# Fitting a nanobody to the helices of a YlbF family regulator

A binder at this site on a bacterial YlbF family regulator faces a mixed surface: hydrophobic side chains lie among charged and polar ones, and covering the first can strip water from the second. Nothing here is measured: all structures and outcomes come from a model that predicts structure.

Target sequence: MDVIELTRELGKAIQQDDRYIAYNLAKQVNDNDEELQKQIDRFSQLRGELGSAMSAEEPDKDKIGELDKEIKDLYQKIMKNQNMVVFQGAQQALESLISNVQQIISLCANGEDPDTCQPSTGGCSGSCSTCGGCS

Starting nanobody: EVQLVESGGGVVQPGGSLRLSCAASGFLVGMRFIYWYRQAAGIERELIASIFFGDRKEYVDSVKGRFTISRDNSENTMYLQMNSLRAEDTGLYYCAAARYPTVSEDDYYWGQGTLVTVSS

Backbone model:
Amino acid sequence: MDVIELTRELGKAIQQDDRYIAYNLAKQVNDNDEELQKQIDRFSQLRGELGSAMSAEEPDKDKIGELDKEIKDLYQKIMKNQNMVVFQGAQQALESLISNVQQIISLCANGEDPDTCQPSTGGCSGSCSTCGGCS
Amino acid sequence: EVQLVESGGGVVQPGGSLRLSCAASGFLVGMRFIYWYRQAAGIERELIASIFFGDRKEYVDSVKGRFTISRDNSENTMYLQMNSLRAEDTGLYYCAAARYPTVSEDDYYWGQGTLVTVSS
Repeated sequence: MDVIELTRELGKAIQQDDRYIAYNLAKQVNDNDEELQKQIDRFSQLRGELGSAMSAEEPDKDKIGELDKEIKDLYQKIMKNQNMVVFQGAQQALESLISNVQQIISLCANGEDPDTCQPSTGGCSGSCSTCGGCS
Repeated sequence: EVQLVESGGGVVQPGGSLRLSCAASGFLVGMRFIYWYRQAAGIERELIASIFFGDRKEYVDSVKGRFTISRDNSENTMYLQMNSLRAEDTGLYYCAAARYPTVSEDDYYWGQGTLVTVSS
């Protein structure tokens, strides 16, 4: 089986993986949570209004403070929403899977042994030092 | 290992157009909140455009109708199409990405910026 055909089979396996399925289901649940979506819309709007207020010719400190407080309050509500919590976890799990796949492909393309090469994804979420050996 | 690299900045006349690109590595732009910020000299960085879930796009009033944020998942790149440029659009433009909607910009991944100058 040629390399491209194997890669298409990998794509199919990814779409059948529980992490892919869970991510897409969690995204669908988030998209259908009308209160959450209204909160996210309002959060985005308030951030835009804050940006405009801060760059005004004569910035209104009282309005900026009110926007900042409202943004922070809304952020807490959004991040405590259970559907959001589930979505963020599912997103991270799928990204980890894809990162592992990409690293193995990269290592092999650079001459490493496909049977023994090890991705460096063992819980290094947010850290660049583990993956930064190329600097 | 996460990098954002902006390009496409330059000098343009008022009324002109530019397309900024932001190539990402180390994460998937389709799975993140993505943003464009700009910074004029002596002023704090301001958010001007964002993409959330399902390609939901938001703009500040000063650029609405003139700027379009977008992304191309197959190239892992985000874009800002800037039309009808004005002198006040001059500044350093940054792309940014985040896992979460957050108020703390320190948690974002940031590019280095690309300069846009609008002058006659």

Numbering is sequential along each chain, with no antibody scheme. The nanobody's binding loops are CDR1, CDR2 and CDR3. Each round makes replacements in the working design, the best so far, and is judged against it.

## Round 1: Met31 to Tyr and Phe33 to Leu

In CDR1, Met31 rests against target Tyr23, Gln91, Leu94 and Glu95, while Phe33 has no steady partner. With tyrosine and leucine there, the design ranks worse and is dropped. The model cannot place it reliably, so contacts offer no explanation.

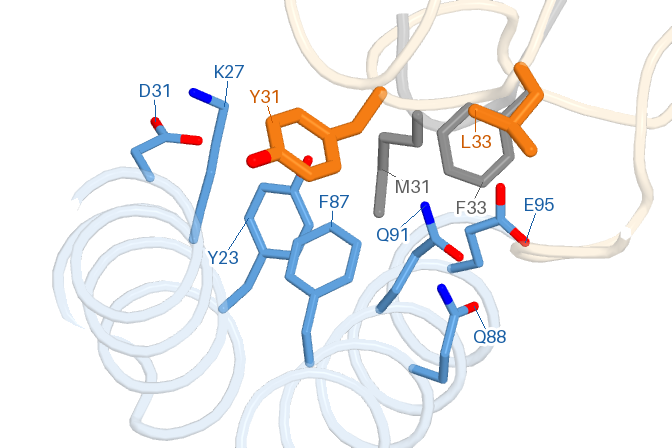
Met31 to Tyr and Phe33 to Leu overlaid on the earlier pose, with old side chains gray, new ones orange and target residues, including Tyr23 and Gln91, blue. In every panel, a dashed line is a polar contact in that particular model; the description keeps to bonds found in a majority of the models.

## Round 2: Phe53 to Tyr and Pro101 to Ile

Phe53 in CDR2 touches target Ile40, Met84 and Phe87; Pro101 in CDR3 touches target Phe43. The pair of replacements is predicted to be advantageous and enters the working design.

Tyr53 hydrogen-bonds to the target's Asp31 and Lys27 backbone, and Ile101 spreads across target Ile40, Phe43, Tyr75 and Ile78. Either the added hydroxyl or the fuller hydrophobic packing could account for the gain.

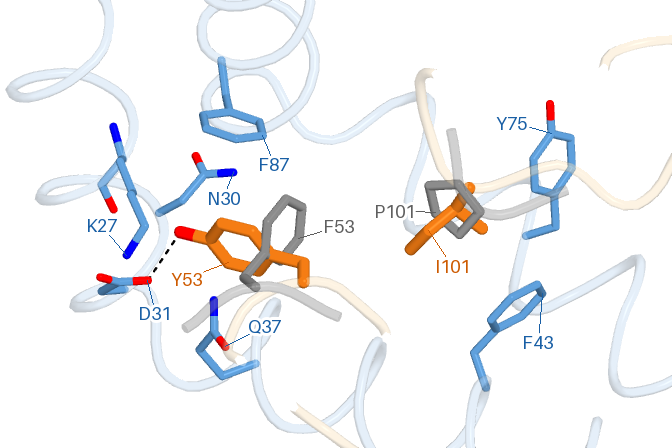
Phe53 to Tyr and Pro101 to Ile, with target Lys27, Asp31, Phe43 and Tyr75.

## Round 3: Lys57 to Thr and Glu58 to Asn

Of these CDR2 neighbors, Lys57 makes no lasting contact and Glu58 lies against target Ser44. The variant ranks about the same and is not kept. Asn58 still meets Ser44, suggesting that neither charge is essential.

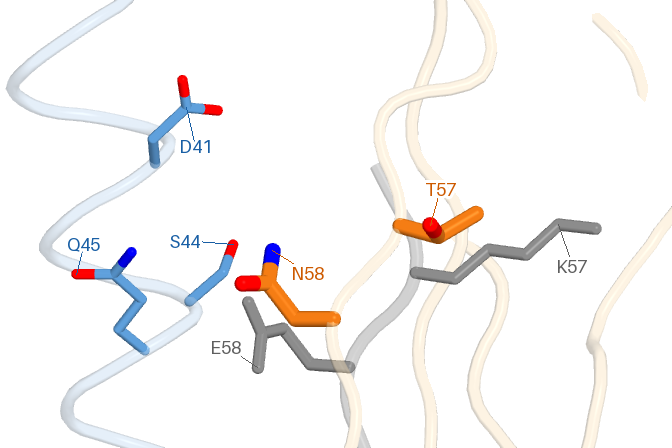
Lys57 to Thr and Glu58 to Asn, with target Asp41, Ser44 and Gln45.

## Round 4: Glu58 to Asp and Val103 to Gly

Glu58 touches target Ser44, and Val103 in CDR3 sits against the rings of target Phe43 and Tyr75. Shortening both gives a design predicted to bind far worse, which is discarded. No dependable pose emerges. Glycine may cost packing and loosen the loop, but its effect is not isolated.

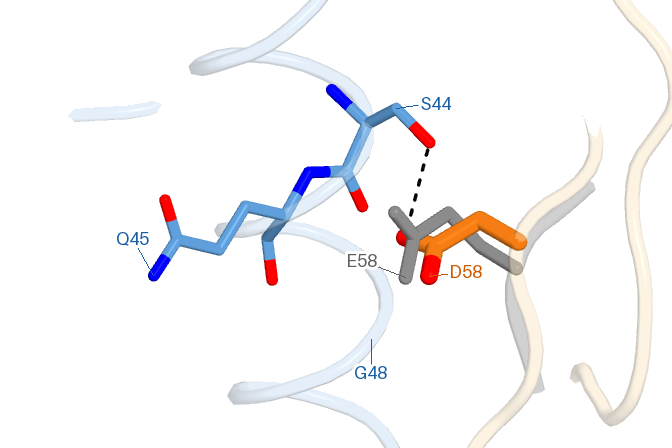
Glu58 to Asp, with target Ser44, Gln45 and Gly48.

## Round 5: Tyr53 to Pro and Val103 to Gly

Tyr53 hydrogen-bonds to target Lys27 and Asp31, while Val103 covers target Phe43 and Tyr75. This combination ranks far worse, so the working design stands. Its placement is uncertain, although losing an aromatic ring, a hydroxyl and a hydrophobic branch plausibly undermines two loops at once.

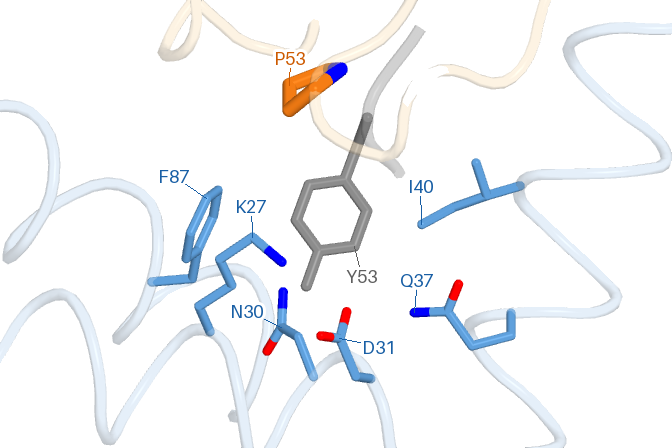
Tyr53 to Pro overlaid on the earlier pose, with target Lys27, Asp31 and Phe87.

## Round 6: Glu58 to Asn

Glu58, beside target Ser44, now changes alone. The replacement is predicted to be tolerated, with no clear gain, and is set aside. Asn58 preserves the Ser44 contact, so a neutral amide apparently serves as well as the acid.

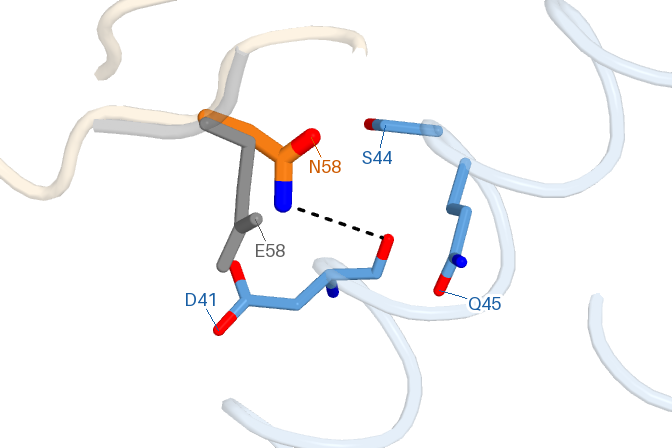
Glu58 to Asn near target Asp41 and Ser44, with the old binder overlaid on the new pose.

## Round 7: Tyr53 to Glu and Glu58 to Tyr

Besides its hydrogen bonds, Tyr53 contacts target Asn30, Ile40 and Phe87; Glu58 contacts target Ser44. The modelled interaction is essentially unchanged, and neither replacement is retained.

Glu53 forms a salt bridge with target Lys27, Tyr58 lies against target Gln45 and Gly48, and the nanobody shifts. The new contacts may offset those lost.

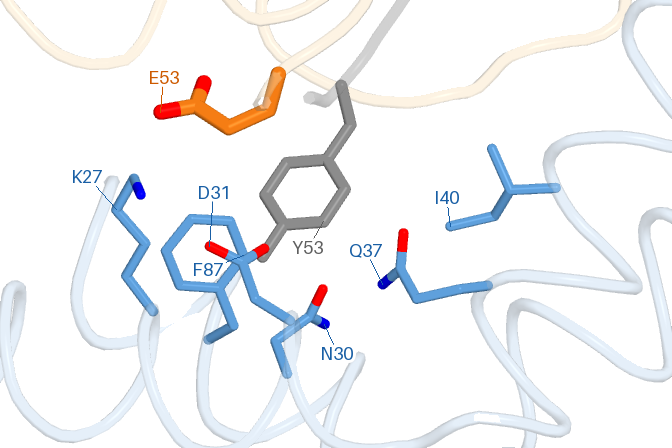
Tyr53 to Glu, with target Lys27, Asn30, Ile40 and Phe87.

## Round 8: Arg32 to Tyr and Glu58 to Asn

Arg32 in CDR1 forms a salt bridge with target Glu95, and Glu58 touches target Ser44. The variant is expected to be a stronger binder and becomes the working design.

Tyr32 hydrogen-bonds to Glu95, and Asn58 to target Asp41. Elsewhere, binder Glu105 gains a salt bridge with target Arg47. Since Asn58 alone makes little difference, the benefit probably comes from Tyr32 or the combination.

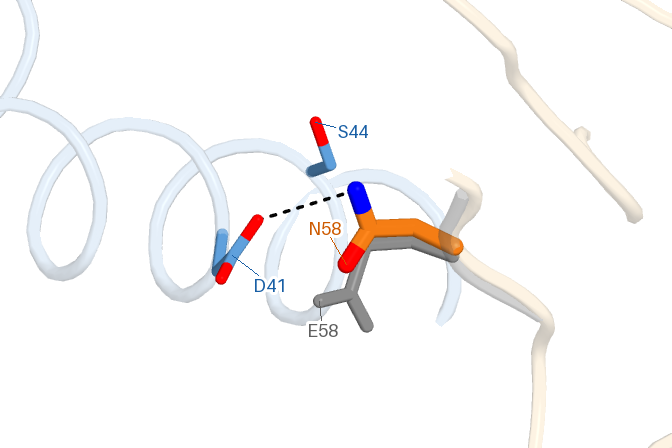
Glu58 to Asn beside target Asp41 and Ser44, with the old binder superimposed on the new pose.

## Round 9: Phe52 to Arg

Phe52 in CDR2 has no consistent target contact at this stage. With arginine in its place, the modelled interaction gets much stronger, and the replacement is carried forward.

Arg52 forms a salt bridge with target Asp41, hydrogen-bonds to the side chain and backbone of target Gln37, and leans on target Ile40. Arginine likely suits this helix because it combines a stem that can pack with a positive tip rich in hydrogen-bond donors.

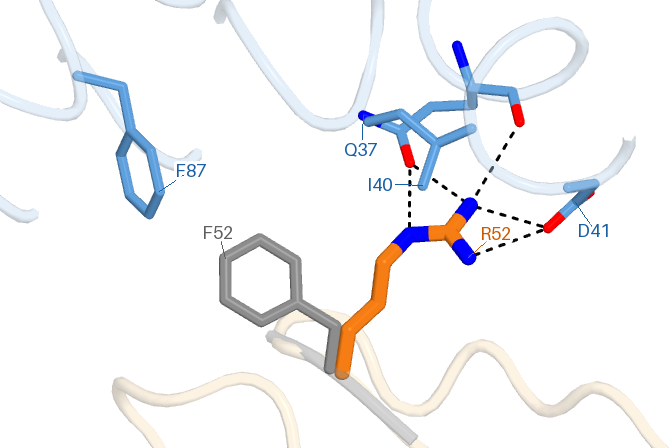
Phe52 to Arg, with target Gln37, Ile40 and Asp41.

## Round 10: Tyr53 to Ser and Ile101 to Met

Tyr53 now contacts target Asn30 and Phe87, while Ile101 covers target Ile40, Phe43, Tyr75 and Ile78. The ranking hardly moves, and the working design stays. Ser53 hydrogen-bonds to target Asp31 and Met101 covers the same hydrophobic patch, so each seems to preserve the useful chemistry.

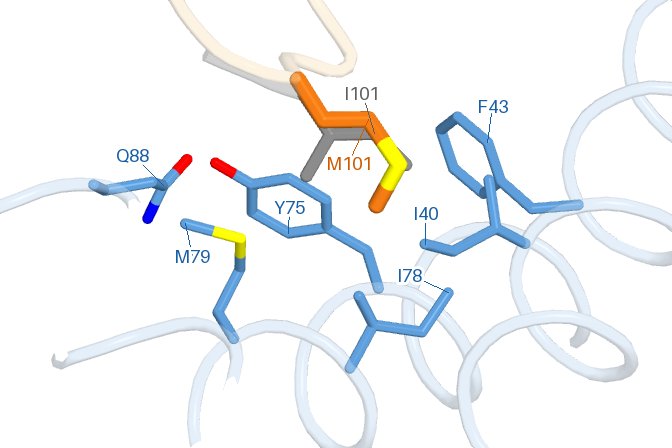
Ile101 to Met, with target Ile40, Phe43, Tyr75 and Ile78.

## Round 11: Ile101 to Pro and Val103 to Ala

Both CDR3 residues press against the target patch around Phe43 and Tyr75. Predicted to bind worse, the variant is left behind. Pro101 reaches only target Ile40 and Met84, and Ala103 has no stable partner. Retreating from the two aromatic rings is the likely cost.

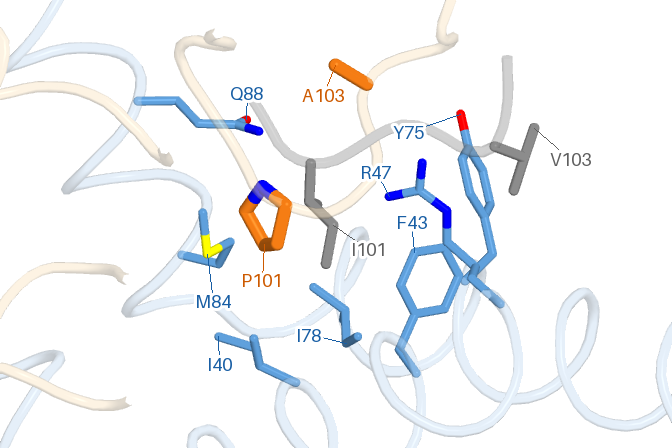
Ile101 to Pro and Val103 to Ala, with target Ile40, Phe43, Tyr75 and Met84.

## Round 12: Tyr32 to Lys and Gly54 to Asn

Tyr32 hydrogen-bonds to target Glu95, while Gly54 in CDR2 only grazes target Lys27 and Asp31. The result ranks better, and both replacements join the working design.

Lys32 hydrogen-bonds to target Tyr23 and lies along target Phe87 and Gln91, as neighboring CDR1 contacts rearrange. Asn54 hydrogen-bonds to target Asp31 and Gln37, using an amide that glycine lacks. Either loop may supply the gain.

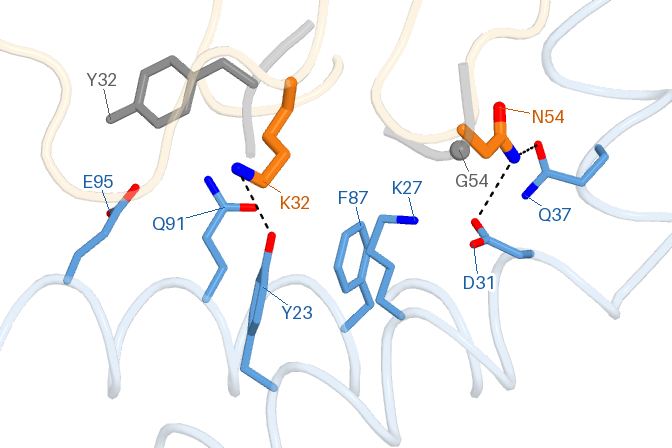
Tyr32 to Lys and Gly54 to Asn, with target Tyr23, Asp31, Gln37 and Phe87.

## Round 13: Arg52 to Pro and Glu105 to Arg

Both residues make salt bridges: Arg52 with target Asp41, and Glu105 in CDR3 with target Arg47. Together the replacements are predicted to be severely damaging, and they are rejected.

Pro52 touches only target Ile40, and Arg105 scarcely reaches Arg47. Losing both bridges, while putting like charges near each other, probably explains the drop.

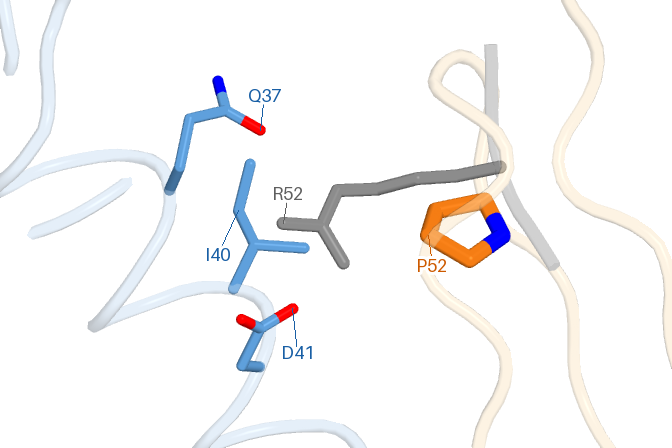
Arg52 to Pro, with target Gln37, Ile40 and Asp41.

## Round 14: Arg52 to Phe

Arg52, which engages target Gln37, Ile40 and Asp41, returns to phenylalanine. This design is expected to be a weaker binder, so arginine stays. Phe52 rests on target Ile40 and Ser44 without polar bonds, and binder Asn54 loses its hold on target Asp31. Packing alone seems unable to replace that network.

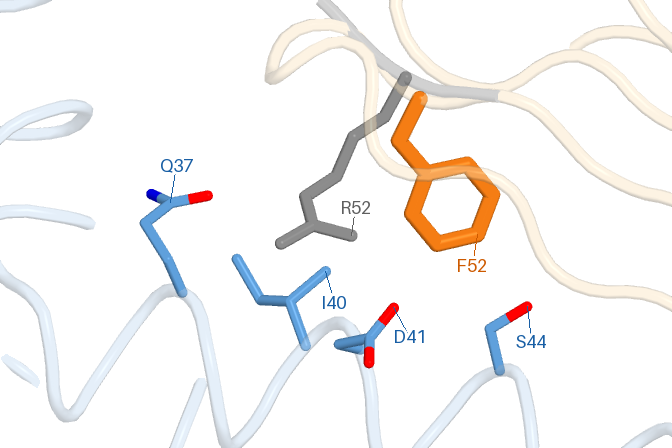
Arg52 to Phe, with target Gln37, Ile40, Asp41 and Ser44.

## Round 15: Ser50 to Lys and Arg99 to His

Ser50 in CDR2 just brushes target Ser44, and Arg99 in CDR3 makes a backbone hydrogen bond to target Gln91. The variant ranks far worse and is not adopted. A long lysine might crowd the interface, but without a trustworthy pose the cause remains open.

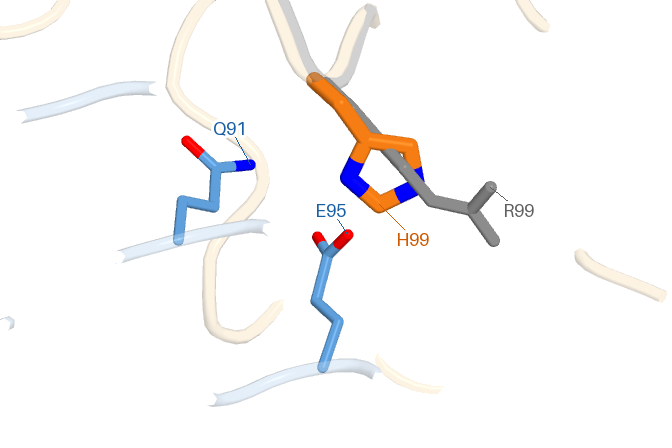
Arg99 to His overlaid on the earlier pose, with target Gln91 and Glu95.

## The resulting design

The best design overall comes from round 12. It ranks far better than the start and has a confidently predicted interface. Its net replacements are Arg32 to Lys, Phe52 to Arg, Phe53 to Tyr, Gly54 to Asn, Glu58 to Asn and Pro101 to Ile.

Final sequence: EVQLVESGGGVVQPGGSLRLSCAASGFLVGMKFIYWYRQAAGIERELIASIRYNDRKNYVDSVKGRFTISRDNSENTMYLQMNSLRAEDTGLYYCAAARYITVSEDDYYWGQGTLVTVSS

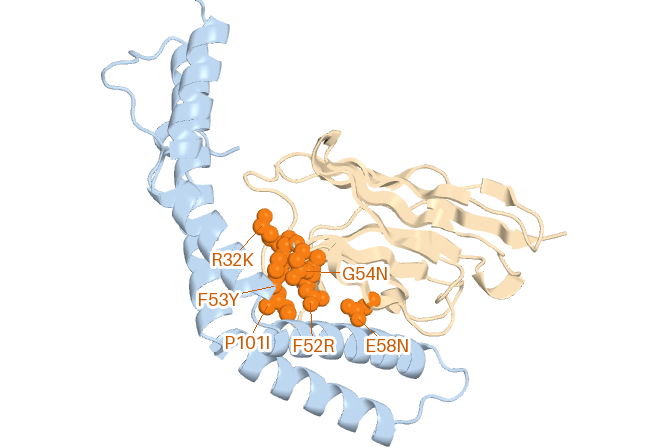
The final complex, with the target pale blue, the binder pale orange and side chains that differ from the start as orange spheres.

## What this target wants from a binder

The predictions favor hydrogen-bond donors in CDR2, facing target Asp31, Gln37 and Asp41. Binder Arg52 has the clearest support, from single replacements in both directions, while Asn54 appears only in a successful pair. Positions 53 and 58 seem to accept several polar side chains.

In CDR3, they favor substantial hydrophobic residues over target Phe43 and Tyr75: isoleucine or perhaps methionine at 101, and valine at 103. Binder Glu105 complements target Arg47. In CDR1, the preferred design sets Lys32 against target Tyr23 and Phe87, with no salt bridge from that position to target Glu95.

The predictions argue against stripping position 52 of its polar bonds. They also disfavor designs that shrink Val103, put proline at 52, 53 or 101, reverse the charge at 105, or combine Tyr31 with Leu33 or Lys50 with His99, though these warnings all rest on paired replacements.